A leucine on a helix of the target, a translation initiation factor from an unclassified Chamaesiphon, lies where two loops of the starting nanobody meet. CDR2 and CDR3 both rest against it, within a largely nonpolar patch bordered by a lysine and a glutamine. All structures and outcomes described here are computed from models of the interface, not measured.

Target sequence: MYKDKSFHTLKQMNKIAYREFGDEEPDTDETAELPPNQHKLKIEASRKGKGGKTVTIISGFQVSPETLSSLTKALKNQCGSGGAMKDNTIEIQGDHRQKLLEIVTKLGYKAKLSGG

Starting nanobody: DVQLVESGGGLVQPGGSLRLSCAASGFTFGDYELGWFRQAPGKEREFIGAINLLINYAYYADSEQGRFTISRDNSKNTLYLQMNSLRPEDTAVYYCAKGKERLSIPRGPSEFDYWGQGTLVTVSS

This is the structural model for those sequences.
């Protein structure tokens, strides 16, 4: 048990470090993805943006990094705003809660605005 | 101009396999849903399955019995349909179609706005 767990962890870390210097990840998503309709996304606004400006935060994704990256790019373009992704969370500058709710719902995700 | 060009159709024996291709151009490949439909002579177009390229999510008609698989190659802007264990009733013209809206899952054929010319698949002894 201990030996198998340790070997898998170290091997995975070596794989990642080696790929950063010489290889890209495969096209196939190796992270288990939930079907969109099994998600429970939360969309909230926060004033922790640069200069105290509002950012909209979408959390609760269970998708691959590739899928999250594709979503982030598309949502930034739709909102005409800057944004970033991290740890299965997407942040878009500005208050775009209703627009983002509409978009992710049209993509089949279940989502709600924060405060409920 | 949006173009969808299917290829790979042909004559195949029952139990055989065939892979169809759909070369896409004229739109941002990763932003839309692409689907496969088929139409036998004298029948309505039948949904087979689709993939939402943005979220990499494939789904299939309830009547599909696990014999068909949708995949894609983003570097070639190409959608694929792998068909296994083919039966005579799979004989049809197979169409690739593009969903109307960015960032959406279409709910039926009317929500697809561009269609390829089709490729004929004949399954016969």
């Amino acid at each position: 048990m201990y030996k198998d767990k340790s070997f898998h962890t170290l091997k995975q870390m070596n794989k990642i470090a080696y790929r950063e210097f010489g290889d890209e990840e495969p096209d196939t998503d190796e992270t288990a993805e939930l079907p969109p309709n099994q998600h429970k996304l939360k969309i909230e606004a926060s004033r922790k943006g640069k200069g105290g400006k509002t950012v909209t935060i979408i959390s609760g994704f269970q998708v691959s990094p590739e899928t999250l990256s594709s979503l982030t790019k598309a949502l930034k373009n739709q909102c005409g705003s800057g944004g970033a992704m991290k740890d299965n969370t997407i942040e878009i500058q500005g208050d775009h809660r209703q627009k983002l709710l509409e978009i992710v719902t049209k993509l089949g995700y279940k989502a709600k605005l924060s405060g409920g | 101009d949006v173009q969808l060009v299917e290829s790979g159709g042909g004559l195949v024996q029952p139990g055989g396999s065939l892979r169809l291709s759909c070369a896409a151009s004229g739109f941002t490949f990763g932003d839309y849903e692409l689907g496969w439909f088929r139409q036998a002579p004298g029948k309505e177009r039948e949904f087979i399955g689709a993939i939402n390229l943005l979220i990499n999510y494939a789904y299939y008609a309830d009547s599909e019995q696990g014999r068909f698989t949708i995949s894609r190659d983003n570097s070639k802007n190409t959608l694929y349909l792998q068909m296994n264990s083919l039966r005579p009733e799979d004989t049809a013209v197979y169409y690739c179609a593009k969903g109307k809206e960015r960032l959406s899952i279409p709910r039926g054929p009317s929500e697809f706005d561009y269609w390829g010319q089709g490729t004929l698949v004949t399954v016969s002894s």

In CDR2, binder L54 and I55 cover a surface that includes target L71, A74, L107 and Y109, while binder Y57 lies on target P35 and P36. In CDR3, binder L103 and I105 add nonpolar packing, E101 pairs with target K106, and R102 hydrogen-bonds to target Q78. Each round alters the template, meaning the best design so far.

Round 1 combines E101Q and I105Y, and the variant is predicted to perform far worse than the template. No reliable pose emerges. Glutamine lacks the charge that paired with target K106, and tyrosine may be too bulky where isoleucine lay on target L107 and shared a backbone hydrogen bond with K106. Either could be responsible.

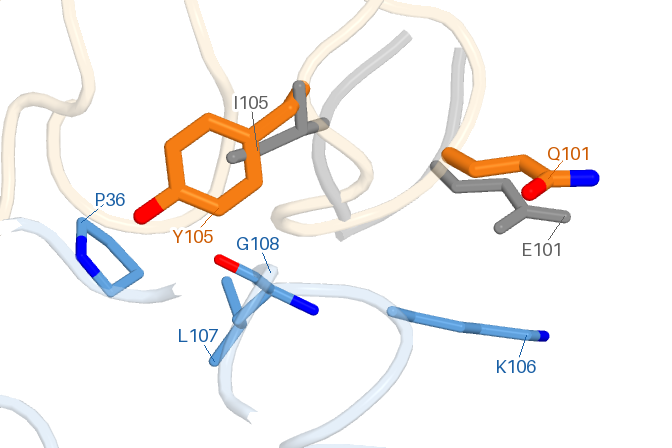
E101Q and I105Y, laid onto the earlier pose near target P36, K106, L107 and G108, with old side chains gray, new ones orange and target residues blue. Each close-up shows one of several predicted models, with close polar atoms joined by dashes; the discussion ignores those that don't recur across predictions.

In round 2, L54Y and I55L are expected to weaken binding greatly. Binder L54 had fitted against target S70, L71, A74 and L107, and I55 against target T67, L71 and Y109. The variant cannot be placed with confidence, so crowding by the ring or a mismatch in branching remains conjecture.

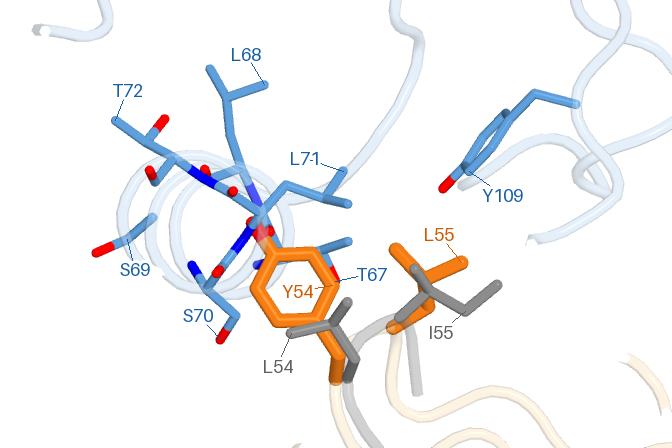
L54Y and I55L, laid onto the earlier pose beside target T67, S70, L71 and Y109.

Round 3 makes L103F, and modelled recognition of the target is better. Leucine touched target A74, Q78 and I103; in a shifted pose, phenylalanine keeps A74 and Q78. A broad, flat ring may cover this helical surface better, although the contacts alone do not explain the gain. The variant becomes the template.

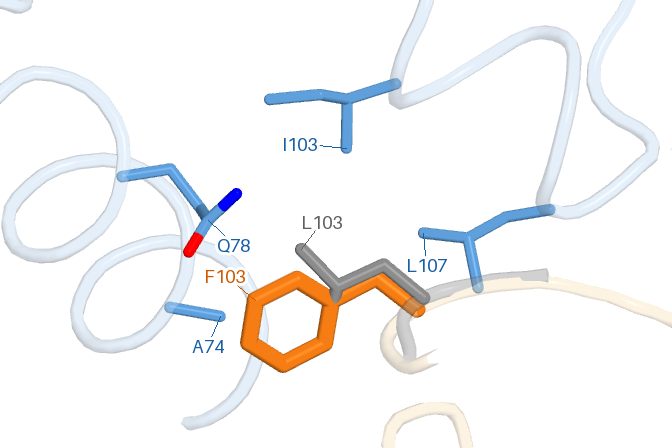
L103F near target A74, Q78, I103 and L107, with the old binder laid onto the new pose.

Round 4 pairs P109W with F112M in CDR3, giving a variant predicted to fare far worse than the template. Both original residues only graze target F7. In a different pose, tryptophan lies against F7 and methionine brushes target D4. The added packing may come at the cost of a loop shape that the original pair supported.

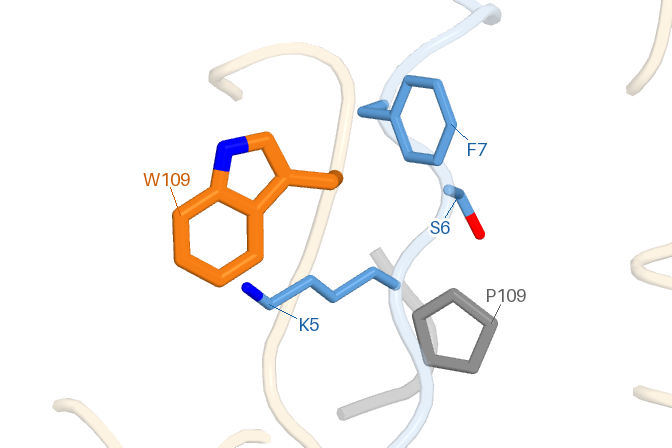
P109W near target K5, S6 and F7, with the old binder laid onto the new pose.

The substitutions of round 5, P106A and P109N, are expected to weaken binding sharply. Neither proline makes more than a glancing contact with target F7, yet the variant has no dependable pose. Because proline restricts the backbone, one or both may help hold CDR3 in shape.

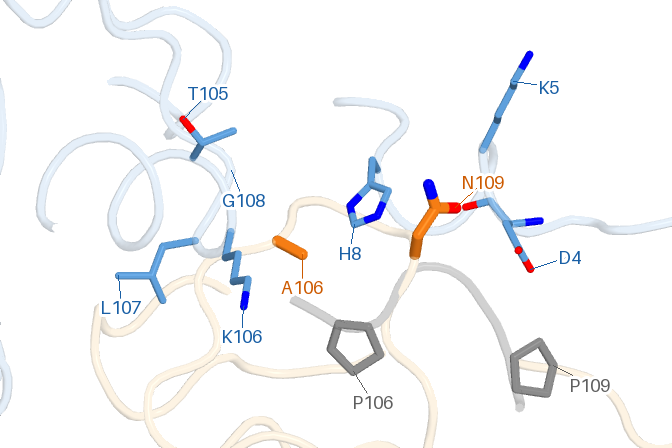
P106A and P109N, laid onto the earlier pose near target D4, K5, H8, K106 and L107.

With S104L and R107G in round 6, computed recognition is much poorer. The serine lightly touched target K106 and L107, and the arginine target D4 and F7. These slight contacts do not account for the loss, and the variant's placement is uncertain.

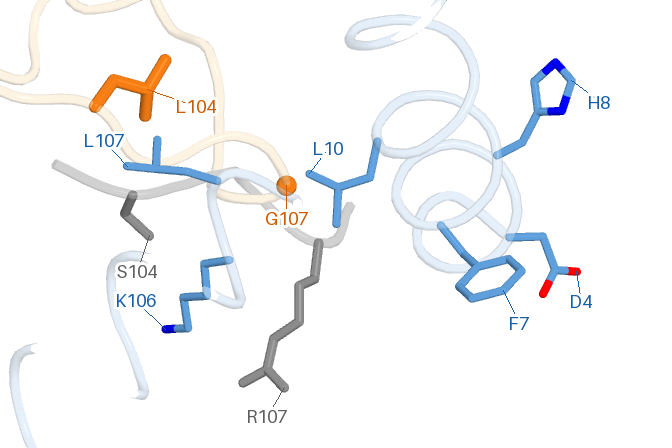
S104L and R107G beside target D4, F7, K106 and L107.

Round 7 introduces Y57I, and the variant is predicted to perform worse than the template. Tyrosine spanned target P35 and P36, whereas isoleucine reaches only P36. Aromatic rings stack well on proline, and a new hydrogen bond from binder N56 to target T67 apparently does not make up the difference.

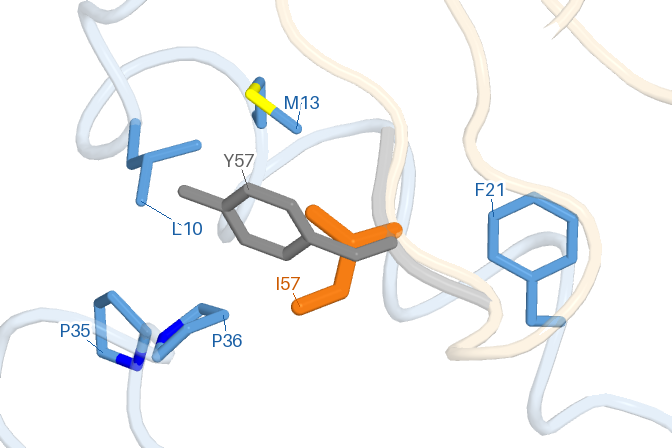
Y57I with target P35 and P36, alongside L10, M13 and F21.

In round 8, F103I and R107L are expected to weaken binding severely. The ring on target A74 and Q78 is gone, as is the arginine near target D4 and F7. With no trustworthy pose, the two effects cannot be separated.

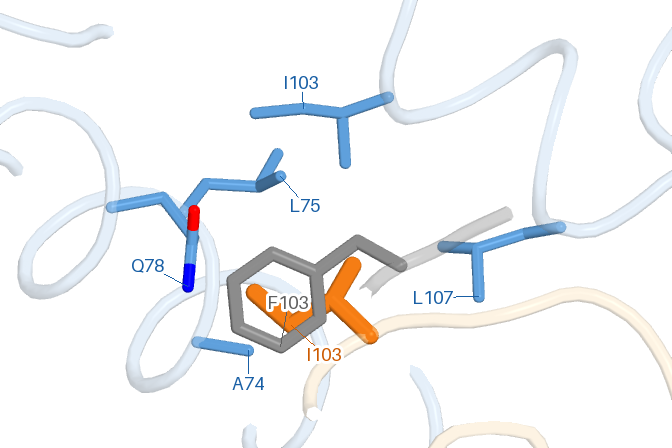
F103I among target A74, L75, Q78, I103 and L107.

Round 9 makes R107H alone, and predicted recognition is far poorer. The arginine only skims target D4 and F7, but the histidine variant finds no convincing pose. Its length or charge may serve the loop in a way the contacts do not reveal, and its removal may also have contributed in rounds 6 and 8.

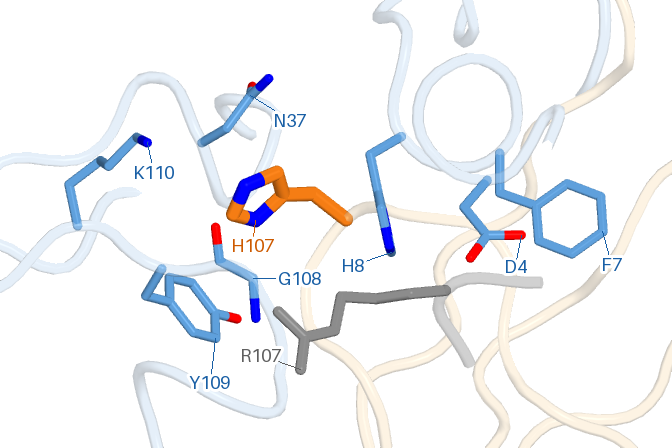
R107H, laid onto the earlier pose near target D4, F7 and H8.

Round 10 joins L54I to G108R, and the variant is predicted to outperform the template. Binder L54 lay against target S70, A74 and L107. In a different pose, I54 meets target L71 and A74 and makes a backbone hydrogen bond to S70. Binder G108 grazed target D4 and F7, while R108 has no persistent partner. Isoleucine's branching may suit the helix, but the arginine could equally act by reshaping CDR3. Both are carried forward.

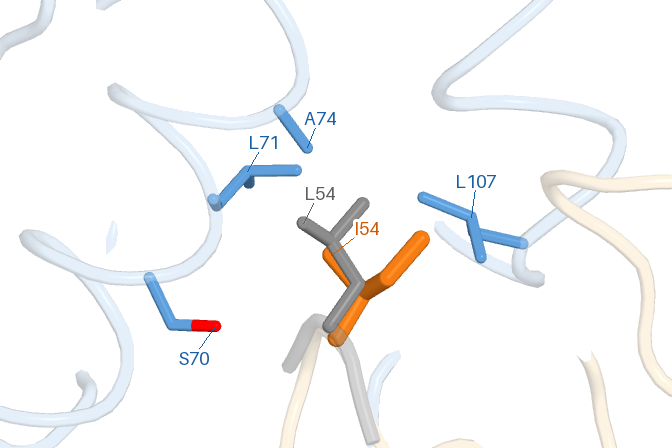
L54I against target S70, L71, A74 and L107.

L53Y, in round 11, is expected to weaken binding. Either side chain at this CDR2 position merely brushes target S70, but the pose shifts and binder R102 loses a hydrogen bond that it makes to target N77 in the template. The larger residue seems to disturb the fit without adding packing.

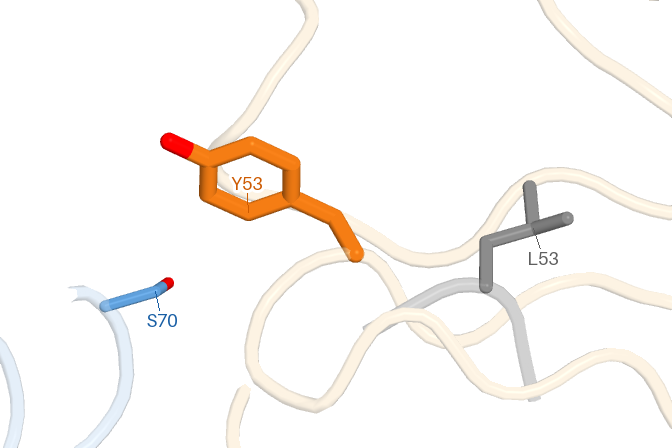
L53Y beside target S70.

Round 12 brings N52M and F103D, and modelled recognition is much poorer. In the current template, binder F103 covers target A74, Q78, I103 and L107; aspartate, in a different pose, offers only a backbone hydrogen bond to Q78. Binder position 52 trades a faint contact with target L107 for packing on A74. Placing a charge on a nonpolar patch is the likelier cost, though it is not tested alone.

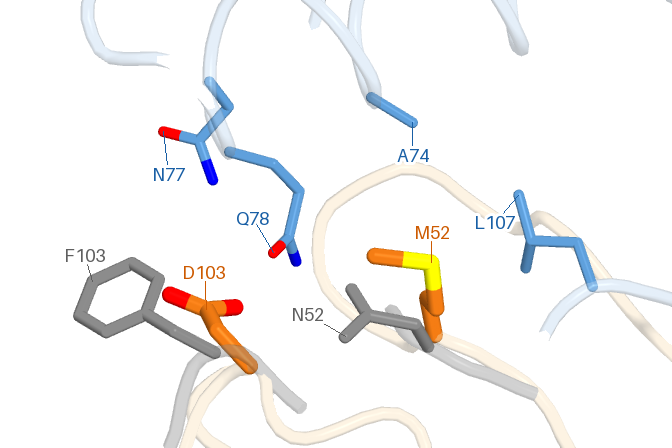
N52M and F103D near target A74, N77, Q78 and L107, with the old binder laid onto the new pose.

The round 13 variant, S104E with I105L, is predicted to perform better than the template. Where serine hardly reached target K106, glutamate lies along it and forms a salt bridge. Leucine keeps isoleucine's contact with target L107. The pose shifts and binder E101 loses its own bridge, so the lysine in effect changes partners. Pairing charge with packing may explain the gain, though neither substitution is isolated. Both enter the template.

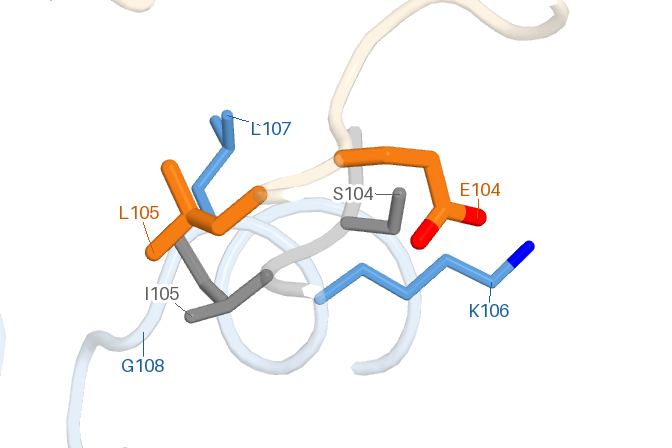
S104E and I105L beside target K106, L107 and G108.

In round 14, I55V and E104Q are expected to weaken binding greatly. The shorter valine keeps target L71 and Y109 but no longer reaches L107. Neutral glutamine gives up the salt bridge and most of the contact with target K106. Two conservative substitutions thus appear to loosen both loops at once.

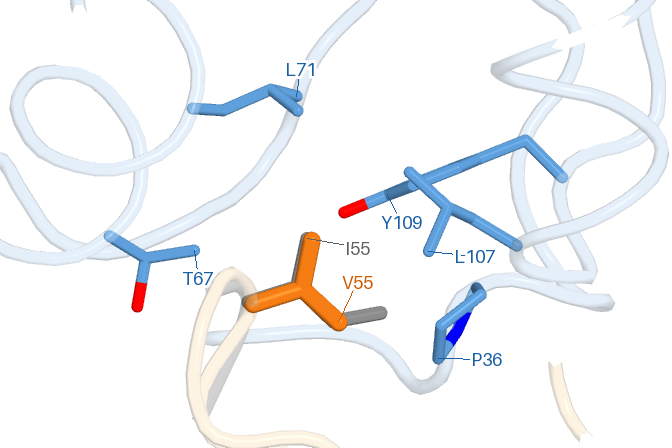
I55V among target P36, T67, L71, L107 and Y109.

With R102V and F103Y in round 15, computed recognition is far poorer. Arginine hydrogen-bonded to target N77 and Q78, whereas valine holds no lasting contact. Tyrosine retains target A74, Q78 and I103 but loses L75 and L107, perhaps because its hydroxyl suits the nonpolar surface poorly. The pose also shifts, and binder E104 loses its bridge to target K106.

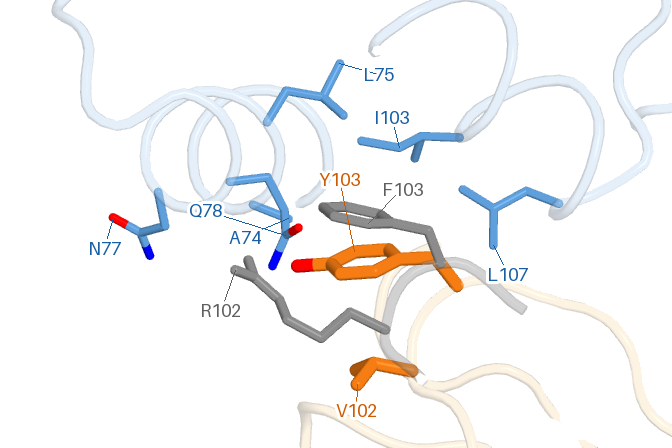
R102V and F103Y near target A74, L75, N77, Q78, I103 and L107.

The best design overall is the template from round 13, which carries L54I, L103F, S104E, I105L and G108R. It is predicted to be far better than the start, and its interface is modelled with confidence.

Final nanobody: DVQLVESGGGLVQPGGSLRLSCAASGFTFGDYELGWFRQAPGKEREFIGAINLIINYAYYADSEQGRFTISRDNSKNTLYLQMNSLRPEDTAVYYCAKGKERFELPRRPSEFDYWGQGTLVTVSS

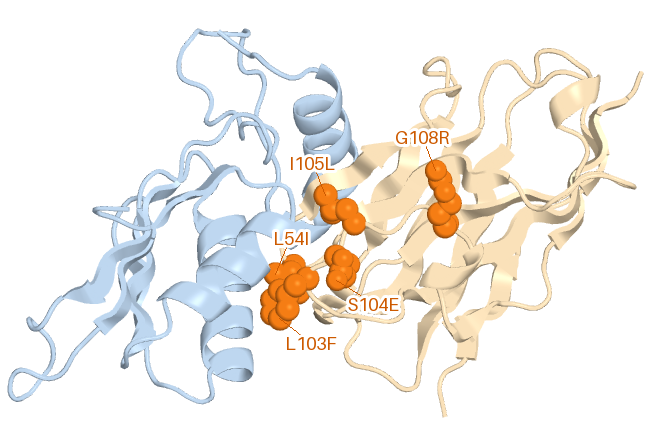
The final complex, with the target pale blue, the binder pale orange and side chains that differ from the start as orange spheres.

The predictions favor a binder that covers the nonpolar surface around target L71, A74 and L107 from both loops. In CDR2 this means isoleucines at 54 and 55, with an aromatic ring at 57 for target P35 and P36. In CDR3 it means phenylalanine at 103, spanning target A74, L75, Q78, I103 and L107, and an aliphatic residue at 105 against target L107. At the polar border, the models favor arginine at binder 102 for target N77 and Q78, and glutamate at binder 104 for target K106.

They disfavor tyrosine at binder 53, isoleucine at 57 and replacement of binder R107. With less certainty, since the evidence comes from paired substitutions, they also argue against tyrosine at 54 or 105, a charge or hydroxyl at 103, loss of the CDR3 prolines, and leaving target K106 without an acidic partner.